The binding site on this Myb-like domain-containing protein from Emiliania huxleyi posed a problem of mixed chemistry. Its helices and connecting loop displayed arginines alongside aliphatic side chains and a tryptophan, so an antibody had to accommodate positive charge and nonpolar surface together. All structures and binding effects described here came from computation, not experiment.

Target sequence: MSWSAEEDEVIVTAVRELGPRWCAVAARLPSRTDQAIRNRWNRLQQRARVQARQAHNMQAMMHSAAGLVGGIGQPGLHT

Starting antibody Fv: VH: QVQLKQSGPGLVQPSQSLSITCTVSGFSISKFLFHWVRQSPGKGLEWLGVIYTKGDTDYNTPFTSRLSINKDNSKSQVFFKMNSLQSNDTAIYYCARLYVTLYDYDDYWGQGTLVTVSA VL: DILLTQSPVILSVSPGERVSFSCRASQSIEDFLHWYQQRTNGSPRLLIKYASELASGIPSRFSGSGSGTDFTLSINSVESEDIADYYCQQEYSMPRTFGAGTKLELK

Predicted complex (target, then binder):
Amino acid sequence: MSWSAEEDEVIVTAVRELGPRWCAVAARLPSRTDQAIRNRWNRLQQRARVQARQAHNMQAMMHSAAGLVGGIGQPGLHT
Amino acid sequence: QVQLKQSGPGLVQPSQSLSITCTVSGFSISKFLFHWVRQSPGKGLEWLGVIYTKGDTDYNTPFTSRLSINKDNSKSQVFFKMNSLQSNDTAIYYCARLYVTLYDYDDYWGQGTLVTVSA
Amino acid sequence: DILLTQSPVILSVSPGERVSFSCRASQSIEDFLHWYQQRTNGSPRLLIKYASELASGIPSRFSGSGSGTDFTLSINSVESEDIADYYCQQEYSMPRTFGAGTKLELK
């Protein structure tokens, strides 16, 4: 079953608030298992790195034409 | 201007406790994680722990029995307490808000607090 | 804990020279490797995030490369303000760990 943007935001918010305590995160997503949430969180971090790289490249390209500030806040914490 | 200002240096006797306050200005601390890192001649840079936005913590394993990190959002303060200091705990202690890709905020460090544990 | 081994311990160079700093991880850390600069009496300053992305405000003479276990920080033309200690730091697994550092000095 695919993951919704709302479910992803729940994971990101919970990890920021509580850390990687998967049992506590799963309490906020009762239809998902601890392991599924952990796996999704890992994929969200990988996706965030790709998106940050793309935003950095776009900012560097636009820097010569406009002072656009790059970076978009996205889910996923390693700490 | 964003600033993490740490309480001043300290001389600590063996087996006593260390307390450092990190006072934050320029942003609300309720939305960010805060880390503590120390730097010593013997072990270099050493990560000590993190406090999450709702107050949960994770500590580096050697410190779990003697380290406590807390915060007070209304005072914009993060607190570090470590018990049972020994001479090898002599170090510069830093509070830091580390970069998080998903929120794209800058990395900020306090000025450091030199702590000397007498022999 | 993941061990980061930096080499060499000291780099001595003349202004304008190209230098490279090595960091090797004891296991794969993918690209979760950051580089920090620390000047005398200063706090650490983030230079490179995720192995290769310049942090905000960092001059383009700095670059990073690598993935897995082997990582390189480079300065393509050293300036006098680059005299500092350089540390790699991994964020792949808790606890975060740092290398022992490489000192950059002028001849």

Numbering runs sequentially along each chain. Antibody residues are marked heavy or light, and all others belong to the target. In the starting model, heavy CDR-H2 lay along the stretch from Arg16 to Arg21, heavy CDR-H3 reached Arg16 and Ala48, and the light chain faced Arg49 and Arg53. Each mutant was built from, and compared with, the best design so far, called the parent.

The first mutant combined heavy T53Q, K54L and V100F with light F32I, and was computed to be favorable. Heavy Gln53 kept the backbone hydrogen bond to Arg16, added a side-chain bond to it, and reached Glu17. Heavy Leu54 preserved the backbone bond to Glu17, while light Ile32 still lay against Arg49. Heavy Phe100 met Trp41, where valine had made no lasting contact, plausibly burying more nonpolar surface. The pose also shifted, bringing heavy Thr101 against Gln45. No single substitution could be credited, and all four passed into the new parent.

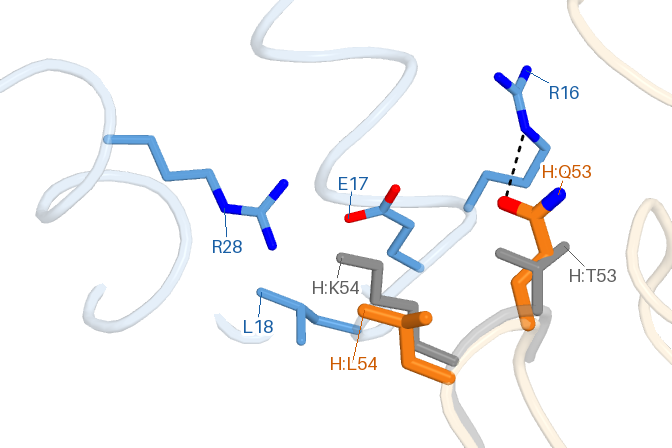
Heavy T53Q and K54L near Arg16 and Glu17, with old side chains in gray, new ones in orange and target residues in blue. Here and below, any dashes link polar atoms that lie close in one sampled model; the text follows the consensus of the predictions, so the two can differ.

Heavy Y52W with L54N was predicted to be severely damaging. Heavy Tyr52 had covered Leu18, Gly19 and Pro20, and heavy Leu54 had rested on Glu17, but the mutant could not be placed reliably on the target. The larger indole may have fitted that loop poorly, although the asparagine could also have contributed.

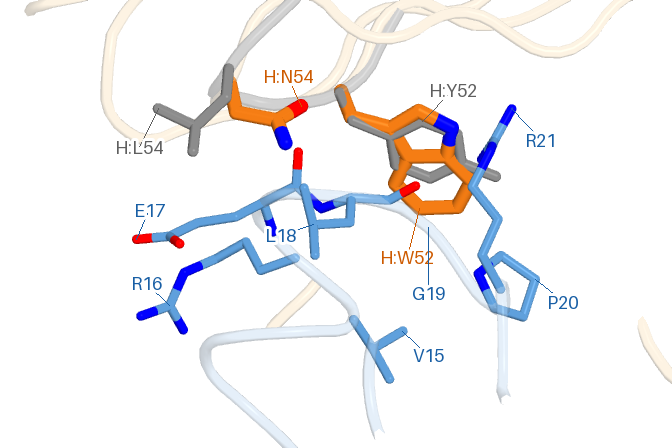
Heavy Y52W and L54N, overlaid on the parent's pose beside Glu17, Leu18, Gly19 and Pro20.

A large predicted loss followed from heavy L33A, Q53P, L54K and D58E. No trustworthy binding mode emerged. In the parent, heavy Leu33 and Gln53 had flanked Arg16, heavy Leu54 had bonded to Glu17, and heavy Asp58 had formed a salt bridge with Arg21. Proline restricts the backbone and lacks an amide hydrogen, making it one suspect in a loop that bound through its main chain.

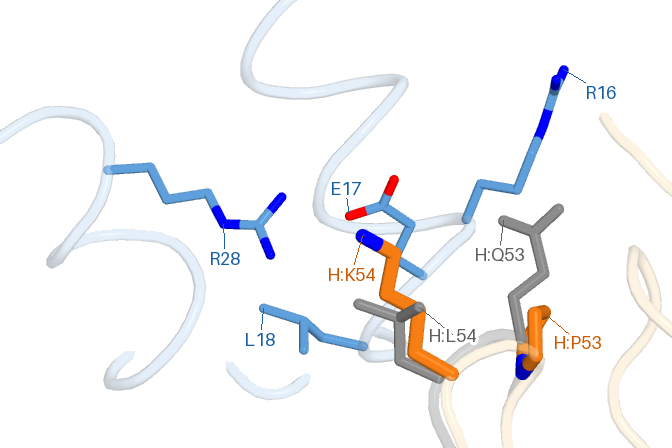
Heavy Q53P and L54K with Arg16 and Glu17.

Heavy L33S, T101L and L102F, together with light D31P, made the antibody less likely to bind, by the model. Heavy Leu101 extended from Gln45 to Ala48 and Arg49. Heavy Phe102 retained the leucine's contacts with Val12, Trp41, Leu44, Gln45 and Ala48 and added Leu77, while heavy Phe100 gained Val15. However, light Pro31 gave up the aspartate's salt bridges to Arg49 and Arg53, heavy Ser33 only grazed Arg16, and heavy Gln53 lost its backbone bond. The broader nonpolar contact apparently did not repay these losses.

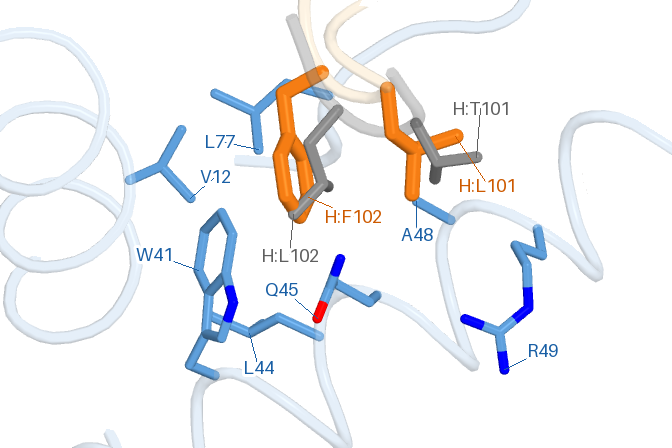
Heavy L102F and T101L among Val12, Trp41, Leu44, Gln45, Ala48 and Arg49.

The mutant carrying heavy Y52D, D58S and D106E plus light Y50W was computed to be highly unfavorable, and its placement was uncertain. It removed both the ring that covered Leu18 through Pro20 and the charge that paired with Arg21, either of which might have unseated CDR-H2. Light Tyr50 had leaned on Arg49, whereas heavy Asp106 had had no regular partner.

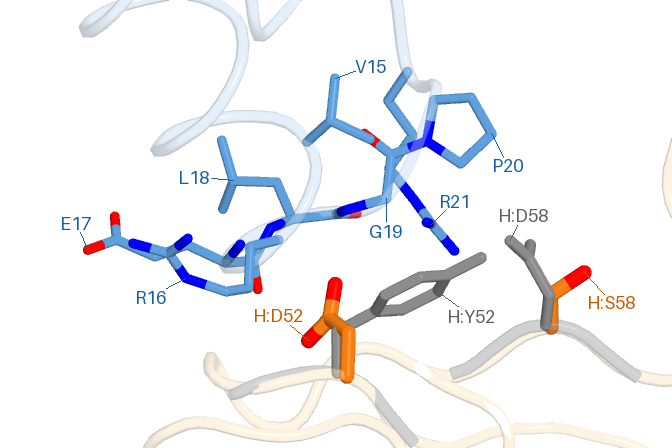
Heavy Y52D and D58S, superimposed on the parent's pose near Leu18, Pro20 and Arg21.

Pairing heavy D56A with light S52N gave a large predicted gain. Heavy Asp56 had only brushed Glu17, Leu18 and Arg21, whereas alanine settled against Leu18. This probably spared the cost of holding a poorly paired carboxylate beside a leucine and another acid. Light Asn52 hydrogen-bonded to Arg53, which the shorter serine had scarcely reached. Both substitutions were carried forward, their separate shares unknown.

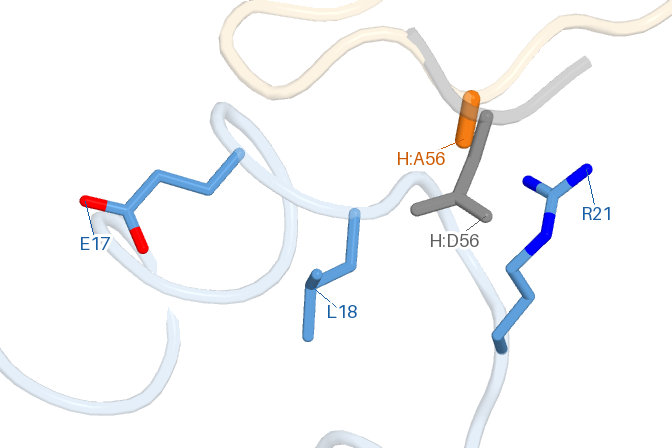
Heavy D56A beside Glu17, Leu18 and Arg21.

Light Y50F with S56T was predicted to be very harmful. Light Phe50 still lay against Arg49, but the tyrosine's hydrogen bond to Arg53, which involved backbone, disappeared, as did the contact of heavy Thr101 with Gln45. Light position 56 stayed clear of the target throughout. Removing the hydroxyl was therefore the likelier cause, although it was not tested alone.

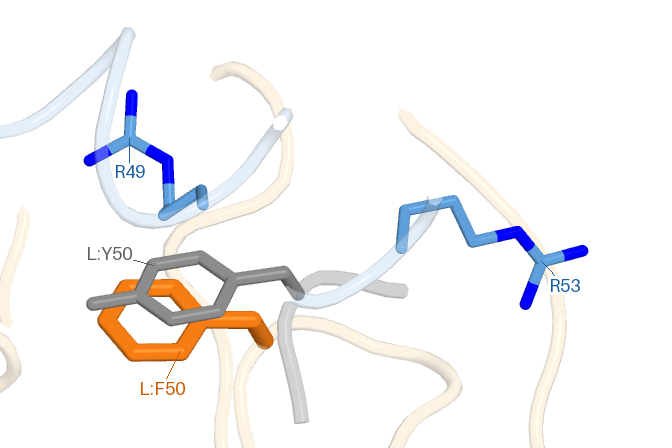
Light Y50F with Arg49 and Arg53.

With heavy Y99I and Y108G, the model judged binding much less likely. Neither position held a steady target contact before or after, and the only contact lost was the bond from light Asn52 to Arg53. The contacts thus explained little, though the tyrosines may have supported CDR-H3 or the pairing of the chains.

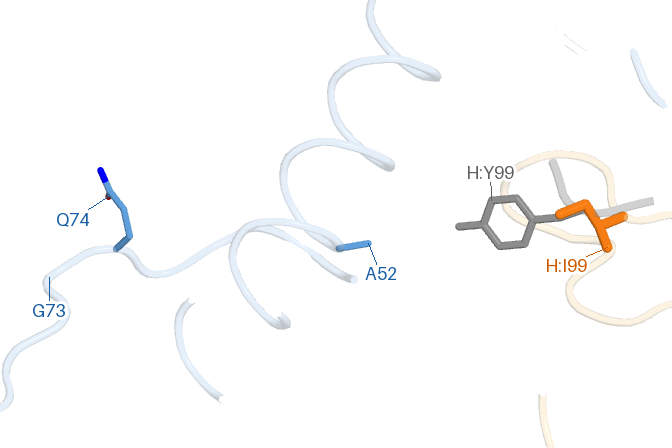
Heavy Y99I, shown with Ala52, Gly73 and Gln74.

Heavy D58L and Y108S together were computed to be strongly unfavorable. Heavy Leu58 could not replace the salt bridge to Arg21 and found no other partner, and the pose moved. Losing that charge pair was a plausible cause, but heavy Tyr108, although outside the interface, had again been removed too.

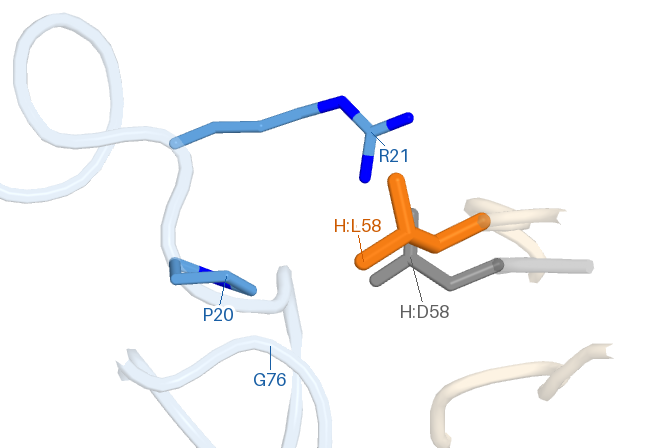
Heavy D58L near Pro20 and Arg21.

For heavy L102P with light D31E, the prediction was a steep loss. Heavy Leu102 had filled the patch formed by Val12, Trp41, Leu44, Gln45 and Ala48, of which proline touched only Ala48. Light Glu31 kept the salt bridge to Arg49 but not the one to Arg53. In the shifted pose heavy Asp104 paired with Arg16, evidently too little compensation.

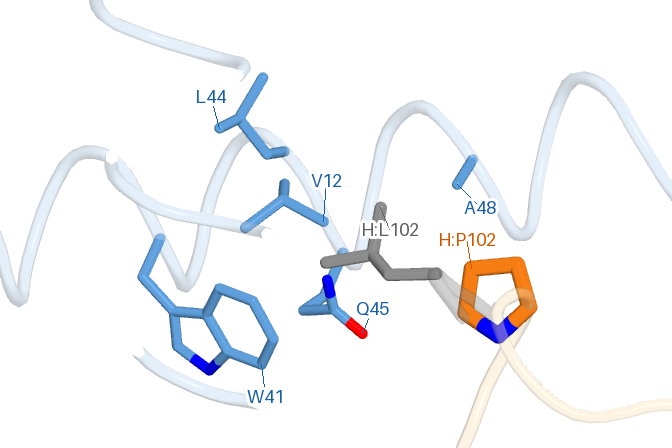
Heavy L102P with Val12, Trp41, Leu44, Gln45 and Ala48.

Heavy Y52H and Q53E, combined with light I32L and L54A, were predicted to be very damaging. The model gave no dependable complex. Histidine offered a smaller, more polar ring to the Leu18 loop, and glutamate put a negative charge where heavy Gln53 had touched Glu17 as well as Arg16. Light Ile32 had contacted Arg49 and light Leu54 had just skimmed His56, so the blame could not be localized.

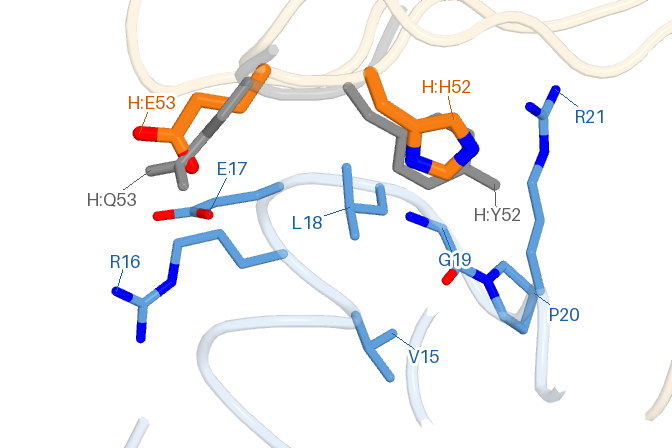
Heavy Y52H and Q53E beside Arg16, Glu17, Leu18 and Pro20.

Heavy T101I with light E53R was predicted to be advantageous. Heavy Ile101 let go of Gln45 but stayed against Ala48 and Arg49, where a hydrocarbon side chain may have suited the alanine and the arginine's aliphatic stem. Light Arg53 added Ala52 to the glutamate's contact with His56. Elsewhere, heavy Tyr103 gained a hydrogen bond to the Arg16 backbone, and heavy Leu102 left Ala48. This mutant became the parent.

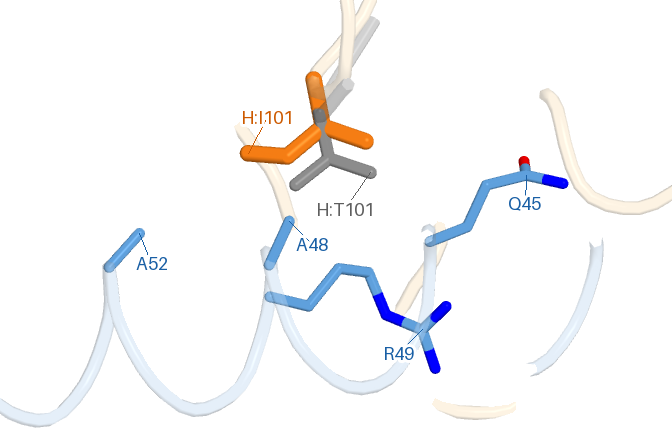
Heavy T101I with Gln45, Ala48, Arg49 and Ala52.

The combination of heavy Y52V and Q53Y was far less likely to bind, by the model, which could not settle on an orientation. Valine was presumably too short to span Arg16, Leu18, Gly19 and Pro20 as heavy Tyr52 had. The new tyrosine may also have crowded Arg16 and Glu17, where the slimmer glutamine had fitted.

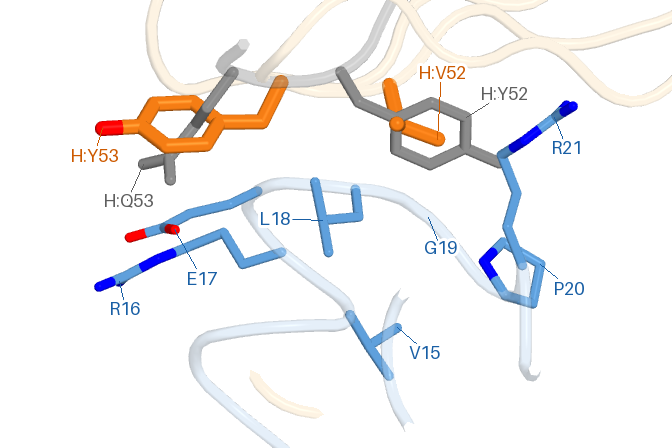
Heavy Y52V and Q53Y along Arg16, Glu17, Leu18, Gly19 and Pro20.

Heavy L54P and I101V with light Y50K and N52D produced a major predicted loss, leaving the docking in doubt. Proline may have disrupted the backbone bond to Glu17, and lysine put positive charge where light Tyr50 had met Arg49. Valine shortened the side chain facing Ala48 and Arg49, while light Asn52 had by then made only glancing contact with Arg53 and His56.

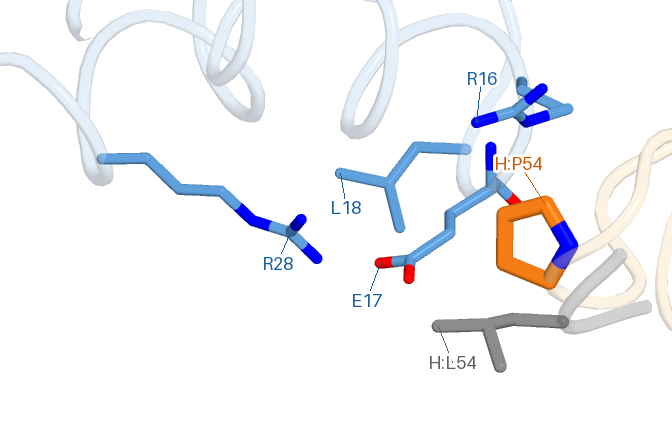
Heavy L54P, laid onto the parent's pose next to Arg16 and Glu17.

Light E30D with R53T was predicted to be tolerated, with essentially no change. The shorter light Asp30 lost the salt bridge to Arg49, and light Thr53 kept His56 but not Ala52. Both lost contacts seemed dispensable, perhaps because light Asp31 also served Arg49. The parent was retained.

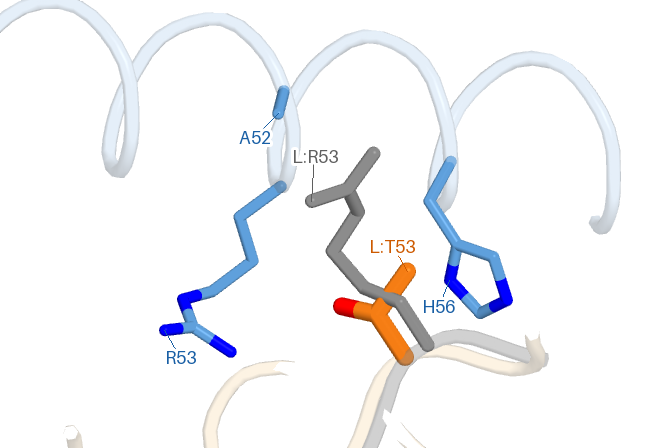
Light R53T near Ala52 and His56.

Heavy Q53R with I101T was computed to be very unfavorable. Heavy Arg53 kept the backbone bond to Arg16 but brought a like charge close to it and lost Glu17. Heavy Thr101 held only Arg49, releasing Ala48. Repulsion and poorer nonpolar contact could both have contributed.

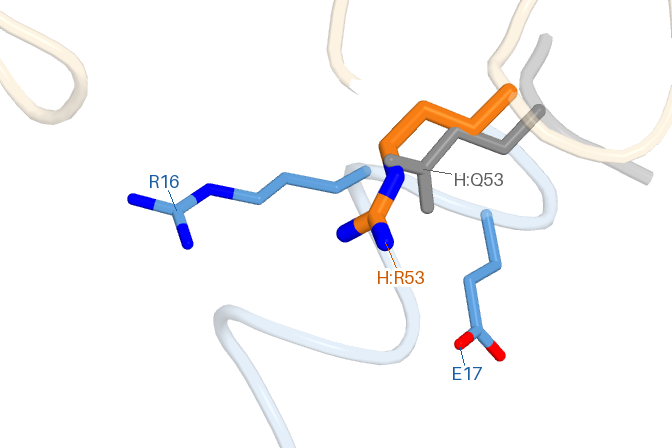
Heavy Q53R beside Arg16 and Glu17.

The best design overall carried heavy T53Q, K54L, D56A, V100F and T101I with light F32I, S52N and E53R. It had a confidently modelled interface and was predicted to be far more likely to bind than the starting antibody.

Final sequence: VH: QVQLKQSGPGLVQPSQSLSITCTVSGFSISKFLFHWVRQSPGKGLEWLGVIYQLGATDYNTPFTSRLSINKDNSKSQVFFKMNSLQSNDTAIYYCARLYFILYDYDDYWGQGTLVTVSA VL: DILLTQSPVILSVSPGERVSFSCRASQSIEDILHWYQQRTNGSPRLLIKYANRLASGIPSRFSGSGSGTDFTLSINSVESEDIADYYCQQEYSMPRTFGAGTKLELK

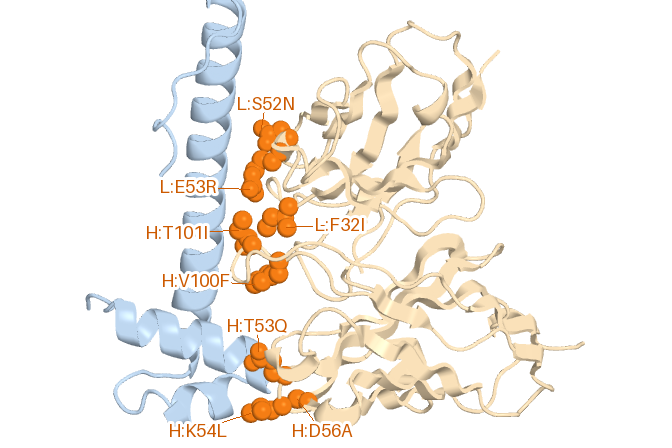
The final complex, with the target in pale blue, the antibody in pale orange and side chains that differ from the start as orange spheres.

Because substitutions were always made in groups, the preferences at individual positions remained inferences. Along Arg16 to Arg21, the predictions favored tyrosine at heavy 52, neutral glutamine and leucine at heavy 53 and 54 with their backbone bonds intact, a small nonpolar residue at heavy 56, and aspartate at heavy 58. Across Val12, Trp41, Leu44 and Ala48, they favored hydrophobic heavy Phe100, Ile101 and Leu102, with heavy Tyr103 reaching Arg16. Around Arg49 and Arg53, they favored light Asp31 and Tyr50, while light 30 and 53 allowed some latitude.

The predictions argued against proline at contact positions, charge at heavy 53, replacing heavy Tyr52 or Asp58, and stripping out heavy Tyr99 and Tyr108, even though those two made no steady contact with the target.